# Shaping a minibinder against a bacterial endonuclease

The target is a DNA/RNA non-specific endonuclease from Micromonosporaceae, or possibly one domain of it.

Target sequence: MNRPLQPNMHYVERHTGYRYSTDGKGRVSSFGGKLQLAHGNRNSYQQGVSGGSDRLSTDQGGHLFAHIFRGPGERINLVPMDRTINLSDWKKMENTWANALKAGSDVQVSGRTFYPPGSSSLRPSHLLVTYQIDNQPPVVVPFRNK

The binder is a helical minibinder of 77 residues.

Starting design: QNKEQAQRLLQEMSKIFREVDKIDPETFAEPKRKIAKDFLEAGLYDLASKLQSGSKKSPSFVEIFIDIYIDLKDLLQ

Folding the sequences together gives this model.
Amino acid sequence: MNRPLQPNMHYVERHTGYRYSTDGKGRVSSFGGKLQLAHGNRNSYQQGVSGGSDRLSTDQGGHLFAHIFRGPGERINLVPMDRTINLSDWKKMENTWANALKAGSDVQVSGRTFYPPGSSSLRPSHLLVTYQIDNQPPVVVPFRNK
Amino acid sequence: QNKEQAQRLLQEMSKIFREVDKIDPETFAEPKRKIAKDFLEAGLYDLASKLQSGSKKSPSFVEIFIDIYIDLKDLLQ
Repeated sequence: MNRPLQPNMHYVERHTGYRYSTDGKGRVSSFGGKLQLAHGNRNSYQQGVSGGSDRLSTDQGGHLFAHIFRGPGERINLVPMDRTINLSDWKKMENTWANALKAGSDVQVSGRTFYPPGSSSLRPSHLLVTYQIDNQPPVVVPFRNK
Repeated sequence: QNKEQAQRLLQEMSKIFREVDKIDPETFAEPKRKIAKDFLEAGLYDLASKLQSGSKKSPSFVEIFIDIYIDLKDLLQ
């Protein structure tokens, strides 16, 4: 849906605890949480598995938290995202998270989305993601959504 | 040479990004001036100019920092 969300909303998705905030124009401005992997219930019952859990993420649709991390299908978790970002650096970052989770590490994620000044566009111009694996130094990953 | 300077600048910009959660123009004011000075000393005049122009009117200086970081990273390619 290409309409704005509720403005100035703070939402916590009840199954994962993933948090989201919207700005005064009803656009996602921040998101975060302690990542979780989708478990075998999703893999064993919902997939006639044609590409694994990474195929269920909407890499051209721009899930903030992909389906492999139990990201919800709700609009609060979806942003228009450039296909190049989805196929390259964003995907690499998600693979790092998935591998860390599979190895038993904790992954904490905090992200921000930015929009052109004075614009009411629902498409973010930039994203900035910070993540921390266990007690390692936080990693900051900036993205240009162009 | 220019590559080594660019790598040092990326490291300095990464330190600034760790404070982005504060999202306050005053939080970025001094680090922005320092980075602009470093760009000028490295001869990266276009990047220094871009950084300075973003600070005048726009609350989008974080976006400009992201653009400059990515452009600088591309120079290392």

The target site lies mainly on strands, where F114, L128, V140 and P142 offer nonpolar surface beside the polar S125 and H126 and the positively charged R112 and R144. The binder meets it with helices 1 and 4.

All structures and binding effects described here come from computation, not measurement. Each variant is built on the reference, the best design so far, and its changes carry forward only if it scores above that reference. All changes are in the binder.

## Variant 1

Q: What happens with S60->W and E63->F, both in helix 4?

A: Predicted affinity is far lower, and no reliable pose emerges. In the reference, S60 grazes target P117, while E63 lies against target F114 and H126 and hydrogen-bonds to S125. Phenylalanine cannot make that side-chain bond, and the two new rings may crowd this edge of the site.

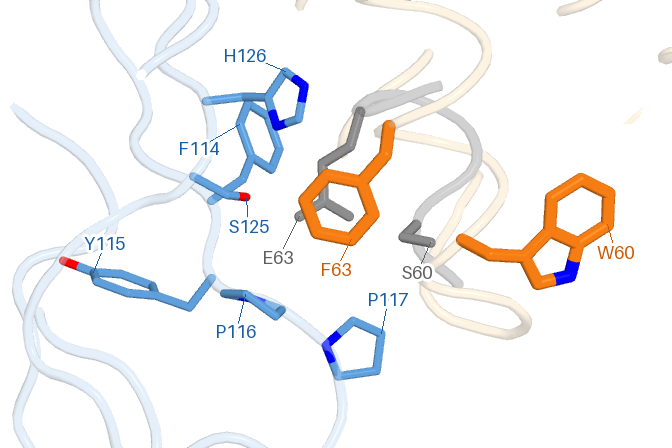
Binder changes E63->F and S60->W near target F114, P117, S125 and H126, with old side chains in gray, new ones in orange and target residues in blue. Here and below, any dashes link polar atoms that lie close in one sampled model; the text goes by what most predictions agree on, which may be fewer bonds.

## Variant 2

Q: How does the binder fare with P31->H in helix 2 and P59->E in helix 4?

A: Predicted affinity increases, and this becomes the reference. Neither proline has a steady target contact, nor does H31, and E59 only brushes target P117. Elsewhere, binder R18 gains packing against target P138. These contacts explain little; replacing prolines may help the helices settle.

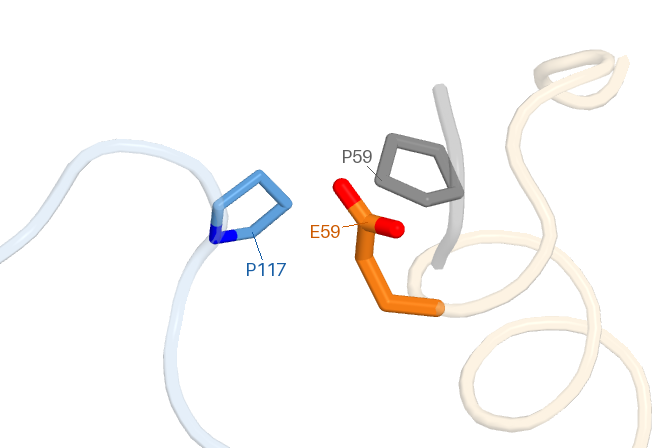
Binder change P59->E with target P117.

## Variant 3

Q: What follows from E59->Y, I66->W and D67->E in helix 4?

A: The variant scores far below the reference and has no dependable pose. Besides E59's light touch on target P117, the changes put central contacts at stake. I66 sits among target F114, H126, L128 and P142, and D67 hydrogen-bonds to H126 and forms a salt bridge with R144. Tryptophan may be too large for so surrounded a position, though its effect is not isolated.

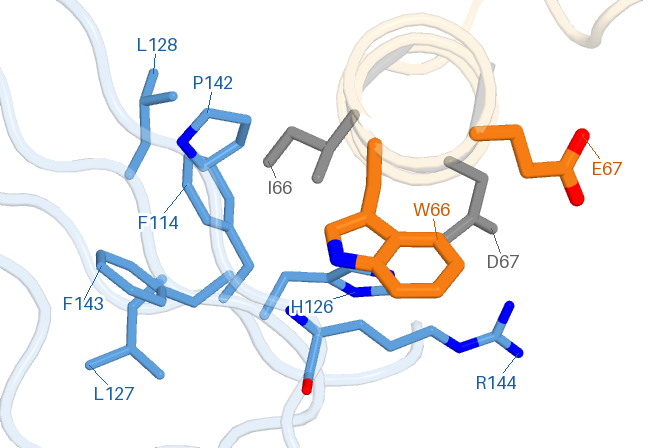
Binder changes I66->W and D67->E with target F114, H126, L128, P142 and R144.

## Variant 4

Q: What is the effect of Y69->F and D74->K in helix 4?

A: Predicted affinity decreases. F69 rests on target P142 just as the tyrosine does. D74 only skims target R144, but K74 brings a positive charge close to that arginine, making repulsion a plausible cause. Binder I66 also loses contact with target L128.

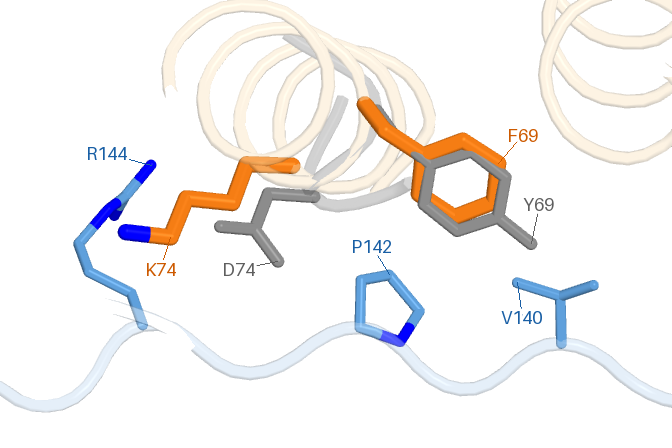
Binder changes Y69->F and D74->K with target V140, P142 and R144.

## Variant 5

Q: How do E63->I, I66->V and Y69->F perform together in helix 4?

A: The combination is computed to be unfavorable. I63 gives up the hydrogen bond to target S125 and packing on H126, and lies against F114 and P117. F69 adds target V140 to its P142 contact, and binder R18 gains a hydrogen bond to the backbone of target P138. V66, however, keeps only target H126, losing F114, L128 and P142. The shorter side chain may leave the center underfilled.

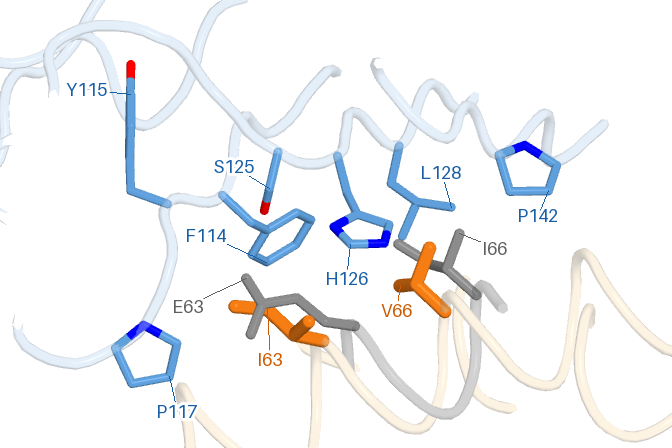
Binder changes I66->V and E63->I with target F114, P117, S125, H126, L128 and P142.

## Variant 6

Q: What comes of F17->I in helix 1 with V62->I and Y69->K in helix 4?

A: Predicted affinity decreases sharply, with no trustworthy pose. All the replaced residues cover nonpolar parts of the target: F17 meets L128 and V140, V62 meets F114, and Y69 meets P142. Trading a ring for a charged lysine may suit that surface poorly, but any of the changes could contribute.

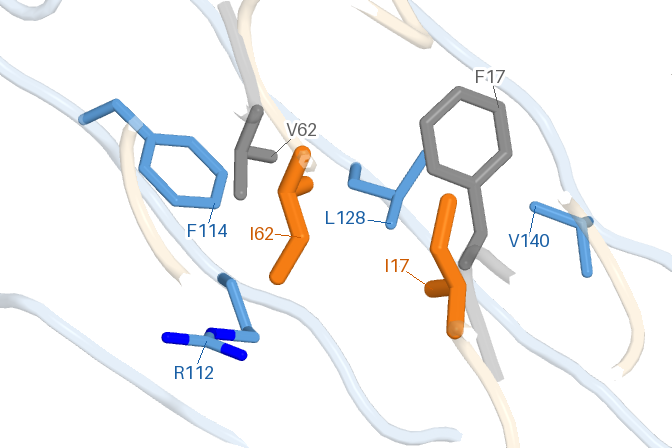
Binder changes V62->I and F17->I with target R112, F114, L128 and V140.

## Variant 7

Q: Where does pairing F17->W in helix 1 with E59->R in helix 4 lead?

A: It scores below the reference, and its pose is uncertain. Tryptophan needs more room than F17 occupies against target L128 and V140, while arginine reverses the charge beside target P117. Crowding is possible, but there are no reliable contacts to confirm it.

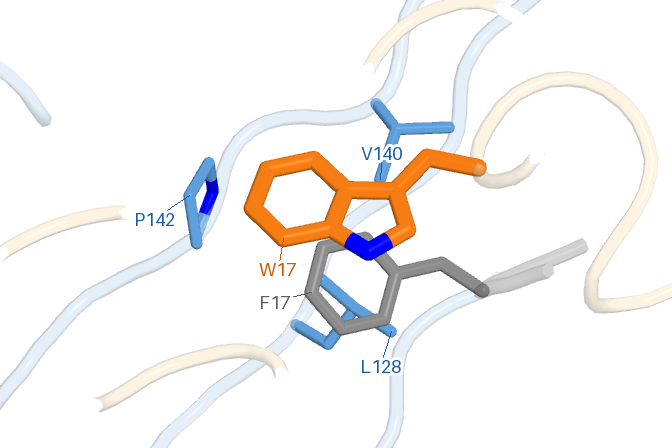
Binder change F17->W with target L128, V140 and P142.

## Variant 8

Q: What results from D21->T in helix 1 and D67->E in helix 4?

A: Predicted affinity is lower. Neutral T21 packs against target R112 but cannot keep the aspartate's salt bridge to it. E67 retains the hydrogen bond to target H126 and the bridge to R144, shifts its packing from H126 to R144, and adds a bridge to K146. Binder R18 loses target V140. The new charge pair may not make up for these losses.

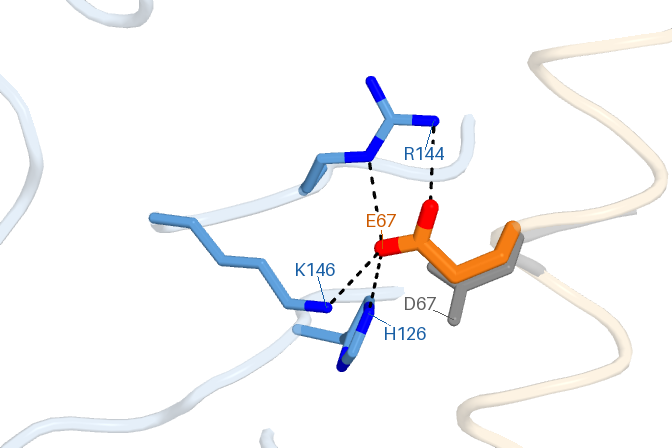
Binder change D67->E with target H126, R144 and K146.

## Variant 9

Q: How does the design respond to E30->D in helix 2 and I66->V in helix 4?

A: Predicted affinity decreases. Position 30 has no steady target contact with either side chain. V66 still reaches target H126 and P142 but loses F114 and L128, and binder R18 loses target P138. As in variant 5, the likeliest reading is that isoleucine's extra carbon helps span this patch.

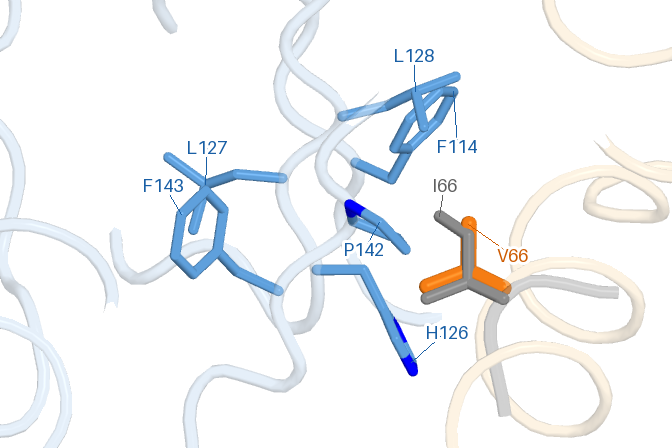
Binder change I66->V with target F114, H126, L128 and P142.

## Variant 10

Q: What do E59->L, D67->E and Y69->H do in helix 4?

A: Together they are computed to be unfavorable. L59 grazes target H126 as well as P117. E67 keeps its bonds to target H126 and R144 and adds packing on R144, and H69 stays on target P142. Binder I66 loses target L128. With so much preserved, the cause is unclear, though the more polar histidine may cover a nonpolar surface less well.

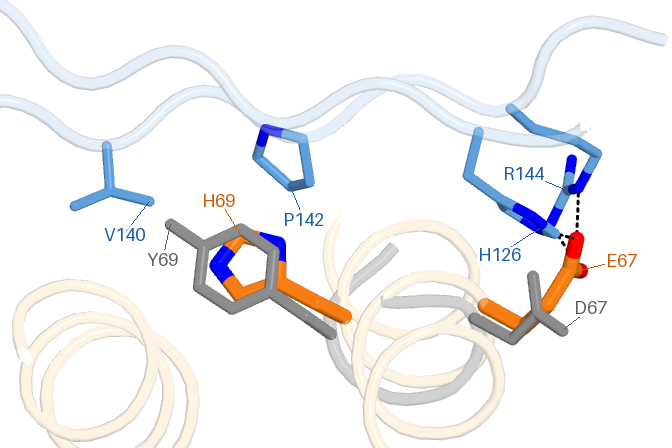
Binder changes D67->E and Y69->H with target H126, V140, P142 and R144.

## Variant 11

Q: What happens with F17->A and V20->I in helix 1 and I70->V in helix 4?

A: Predicted affinity is higher, and all three changes enter the reference. A17 gives up target V140 but keeps L128. I20 now packs against L128 too, whereas V20 only brushes target R112. V70 adds target P142 to its contacts with F143 and R144. Elsewhere, binder Y69 gains target V140 and binder K73 gains P142, while binder E63 loses target F114. Redistributing bulk may let both helices seat better, though no single change can be credited.

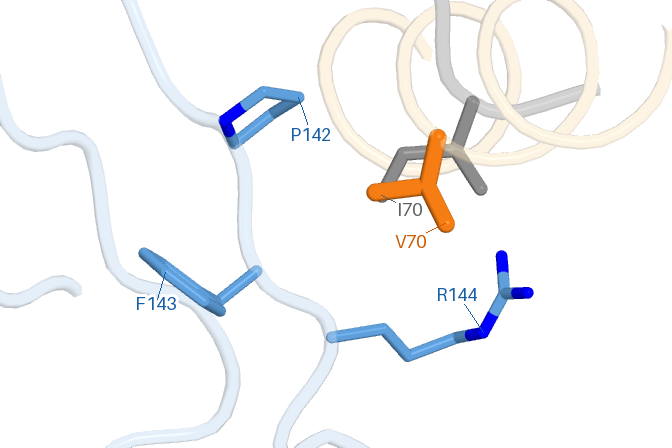
Binder change I70->V with target P142, F143 and R144.

## Variant 12

Q: What is the outcome of A17->Y in helix 1 and S60->E in helix 4?

A: The variant scores far below the reference, without a credible pose. Tyrosine puts a ring back where A17 meets target L128, and may no longer fit now that binder I20 shares that surface. Glutamate also adds length and charge where S60 skims target P117.

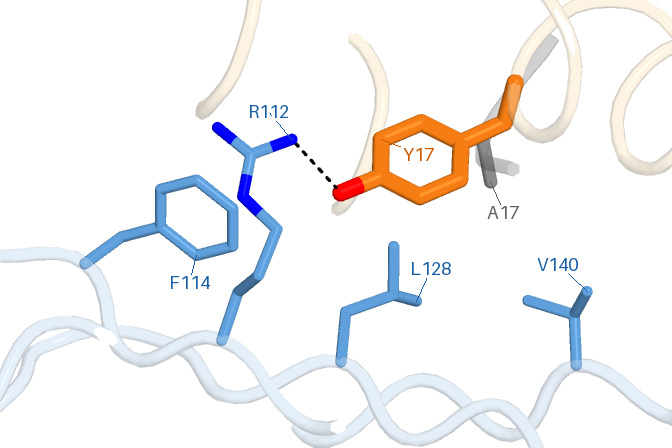
Binder change A17->Y with target R112, F114, L128 and V140.

## Variant 13

Q: How do R18->Y in helix 1 and A36->I and E41->D in helix 2 fare?

A: Predicted affinity is much lower. Y18 keeps the arginine's contacts with target P138 and V140 and adds T130, while positions 36 and 41 stay off the interface. Binder K73 gains a salt bridge to target D89, and binder K50 moves away from the like-charged target R144. However, binder I20 loses target L128, and binder E63 trades its bond to target S125 for packing on F114. These mixed shifts do not readily explain so large a drop.

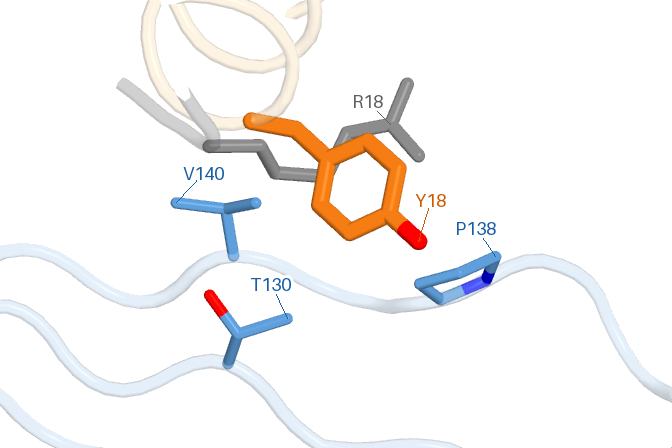
Binder change R18->Y with target T130, P138 and V140.

## Variant 14

Q: What follows from I20->V in helix 1 and E63->A in helix 4?

A: The pair is computed to be strongly unfavorable. V20 leaves target L128 and just touches R112. A63 stays against target H126 but cannot hydrogen-bond to S125. Binder V70 also loses target F143, and binder K73 loses P142. Shortening side chains on both helices probably loosens the wider interface.

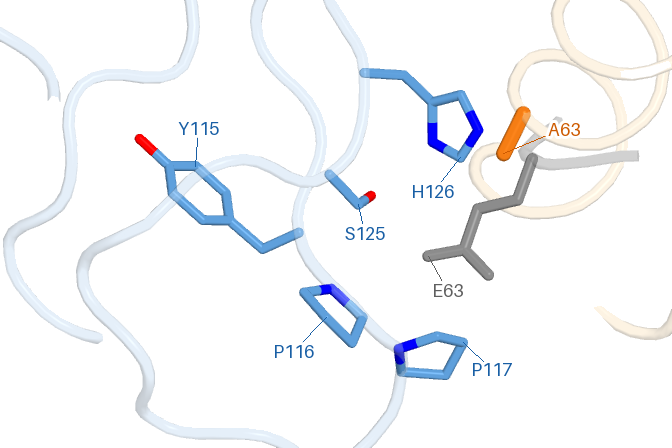
Binder change E63->A with target P117, S125 and H126.

## Variant 15

Q: What is the effect of E59->A, D67->Y and Y69->P in helix 4?

A: Predicted affinity decreases steeply. The binder takes a different pose, in which none of the new residues holds a steady target contact. Gone are D67's bonds to target H126 and R144 and Y69's packing across target L128, V140 and P142. Tyrosine cannot replace a salt bridge, and proline within a helix probably distorts it.

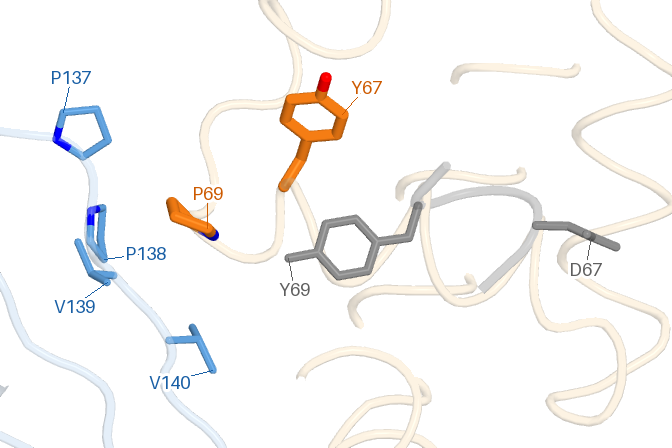
Binder changes Y69->P and D67->Y with target P137, P138, V139 and V140, the old binder laid onto the new pose.

## Variant 16

Q: How does the design respond to E63->I and Y69->F in helix 4?

A: It scores above the reference and replaces it. I63 exchanges the hydrogen bond to target S125 and packing on H126 for light contact with F114, Y115, P116, P117, S125 and H126. F69 keeps target L128, V140 and P142, so the hydroxyl seems dispensable. Binder K73 gains a salt bridge to target D89, while binder I66 loses target L128. Less polar side chains may suit these surfaces. Variant 5 includes the same pair, which casts suspicion on its I66->V, although its reference also differs.

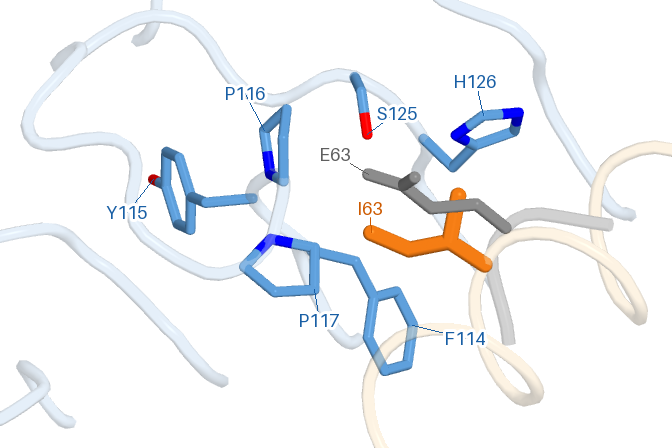
Binder change E63->I with target F114, Y115, P116, P117, S125 and H126.

## Variant 17

Q: What comes of R18->W in helix 1 and K73->R in helix 4?

A: Predicted affinity is lower. W18 adds target T130 to its contacts with P138 and V140. R73 keeps the salt bridge to target D89 and packing on P142, and adds a hydrogen bond to the P142 backbone. Binder I63 also settles against target H126. These gains leave the decline unexplained, though variant 13 likewise suggests that a ring at position 18 is a poor match.

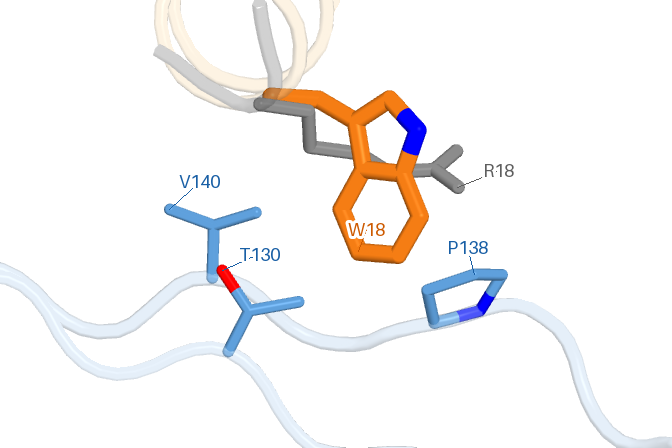
Binder change R18->W with target T130, P138 and V140.

## The final design

Variant 16 is the overall best, with a confidently modelled interface and far higher predicted affinity than the start. It carries F17->A, V20->I, P31->H, P59->E, E63->I, Y69->F and I70->V.

Final sequence: QNKEQAQRLLQEMSKIAREIDKIDPETFAEHKRKIAKDFLEAGLYDLASKLQSGSKKSESFVIIFIDIFVDLKDLLQ

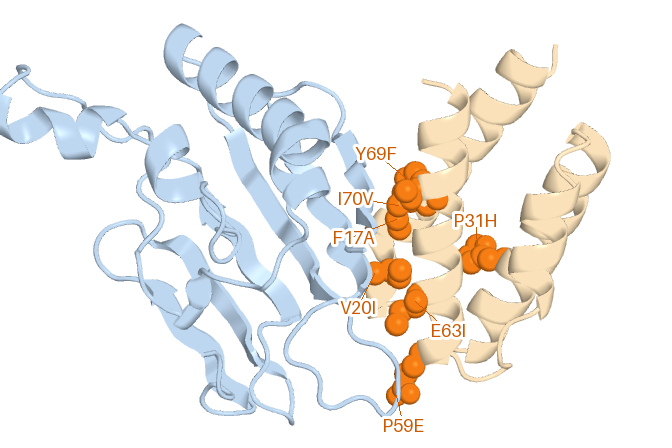
The final complex, with the target in pale blue, the binder in pale orange and side chains that differ from the start as orange spheres.

## What this target wants

The predictions favor well-sized nonpolar side chains over the target's strands. On helix 4, V62 and I66 cover target F114, I66 also meets H126, F69 spans target L128, V140 and P142, and V70 lies against P142, F143 and R144. I63 sits lightly at the edge. On helix 1, small A17 and larger I20 share target L128, while S14 and R18 meet target V140.

Around this center they favor complementary charges: binder D67 and D71 with target R144, binder D21 with target R112, and binder K73 with target D89. D67 also hydrogen-bonds to target H126, and every variant replacing it scores lower. Like charges remain between binder K50 and target R144 and between binder D74 and target D89.

Since changes always come in groups, the cautions are inferences. The predictions argue against valine or tryptophan at 66, shortening I20, tryptophan or tyrosine at 17 or 18, phenylalanine or alanine at 63, lysine, histidine or proline at 69, and lysine at 74 near target R144. They favor fit over bulk, and added contacts alone do not ensure higher predicted affinity.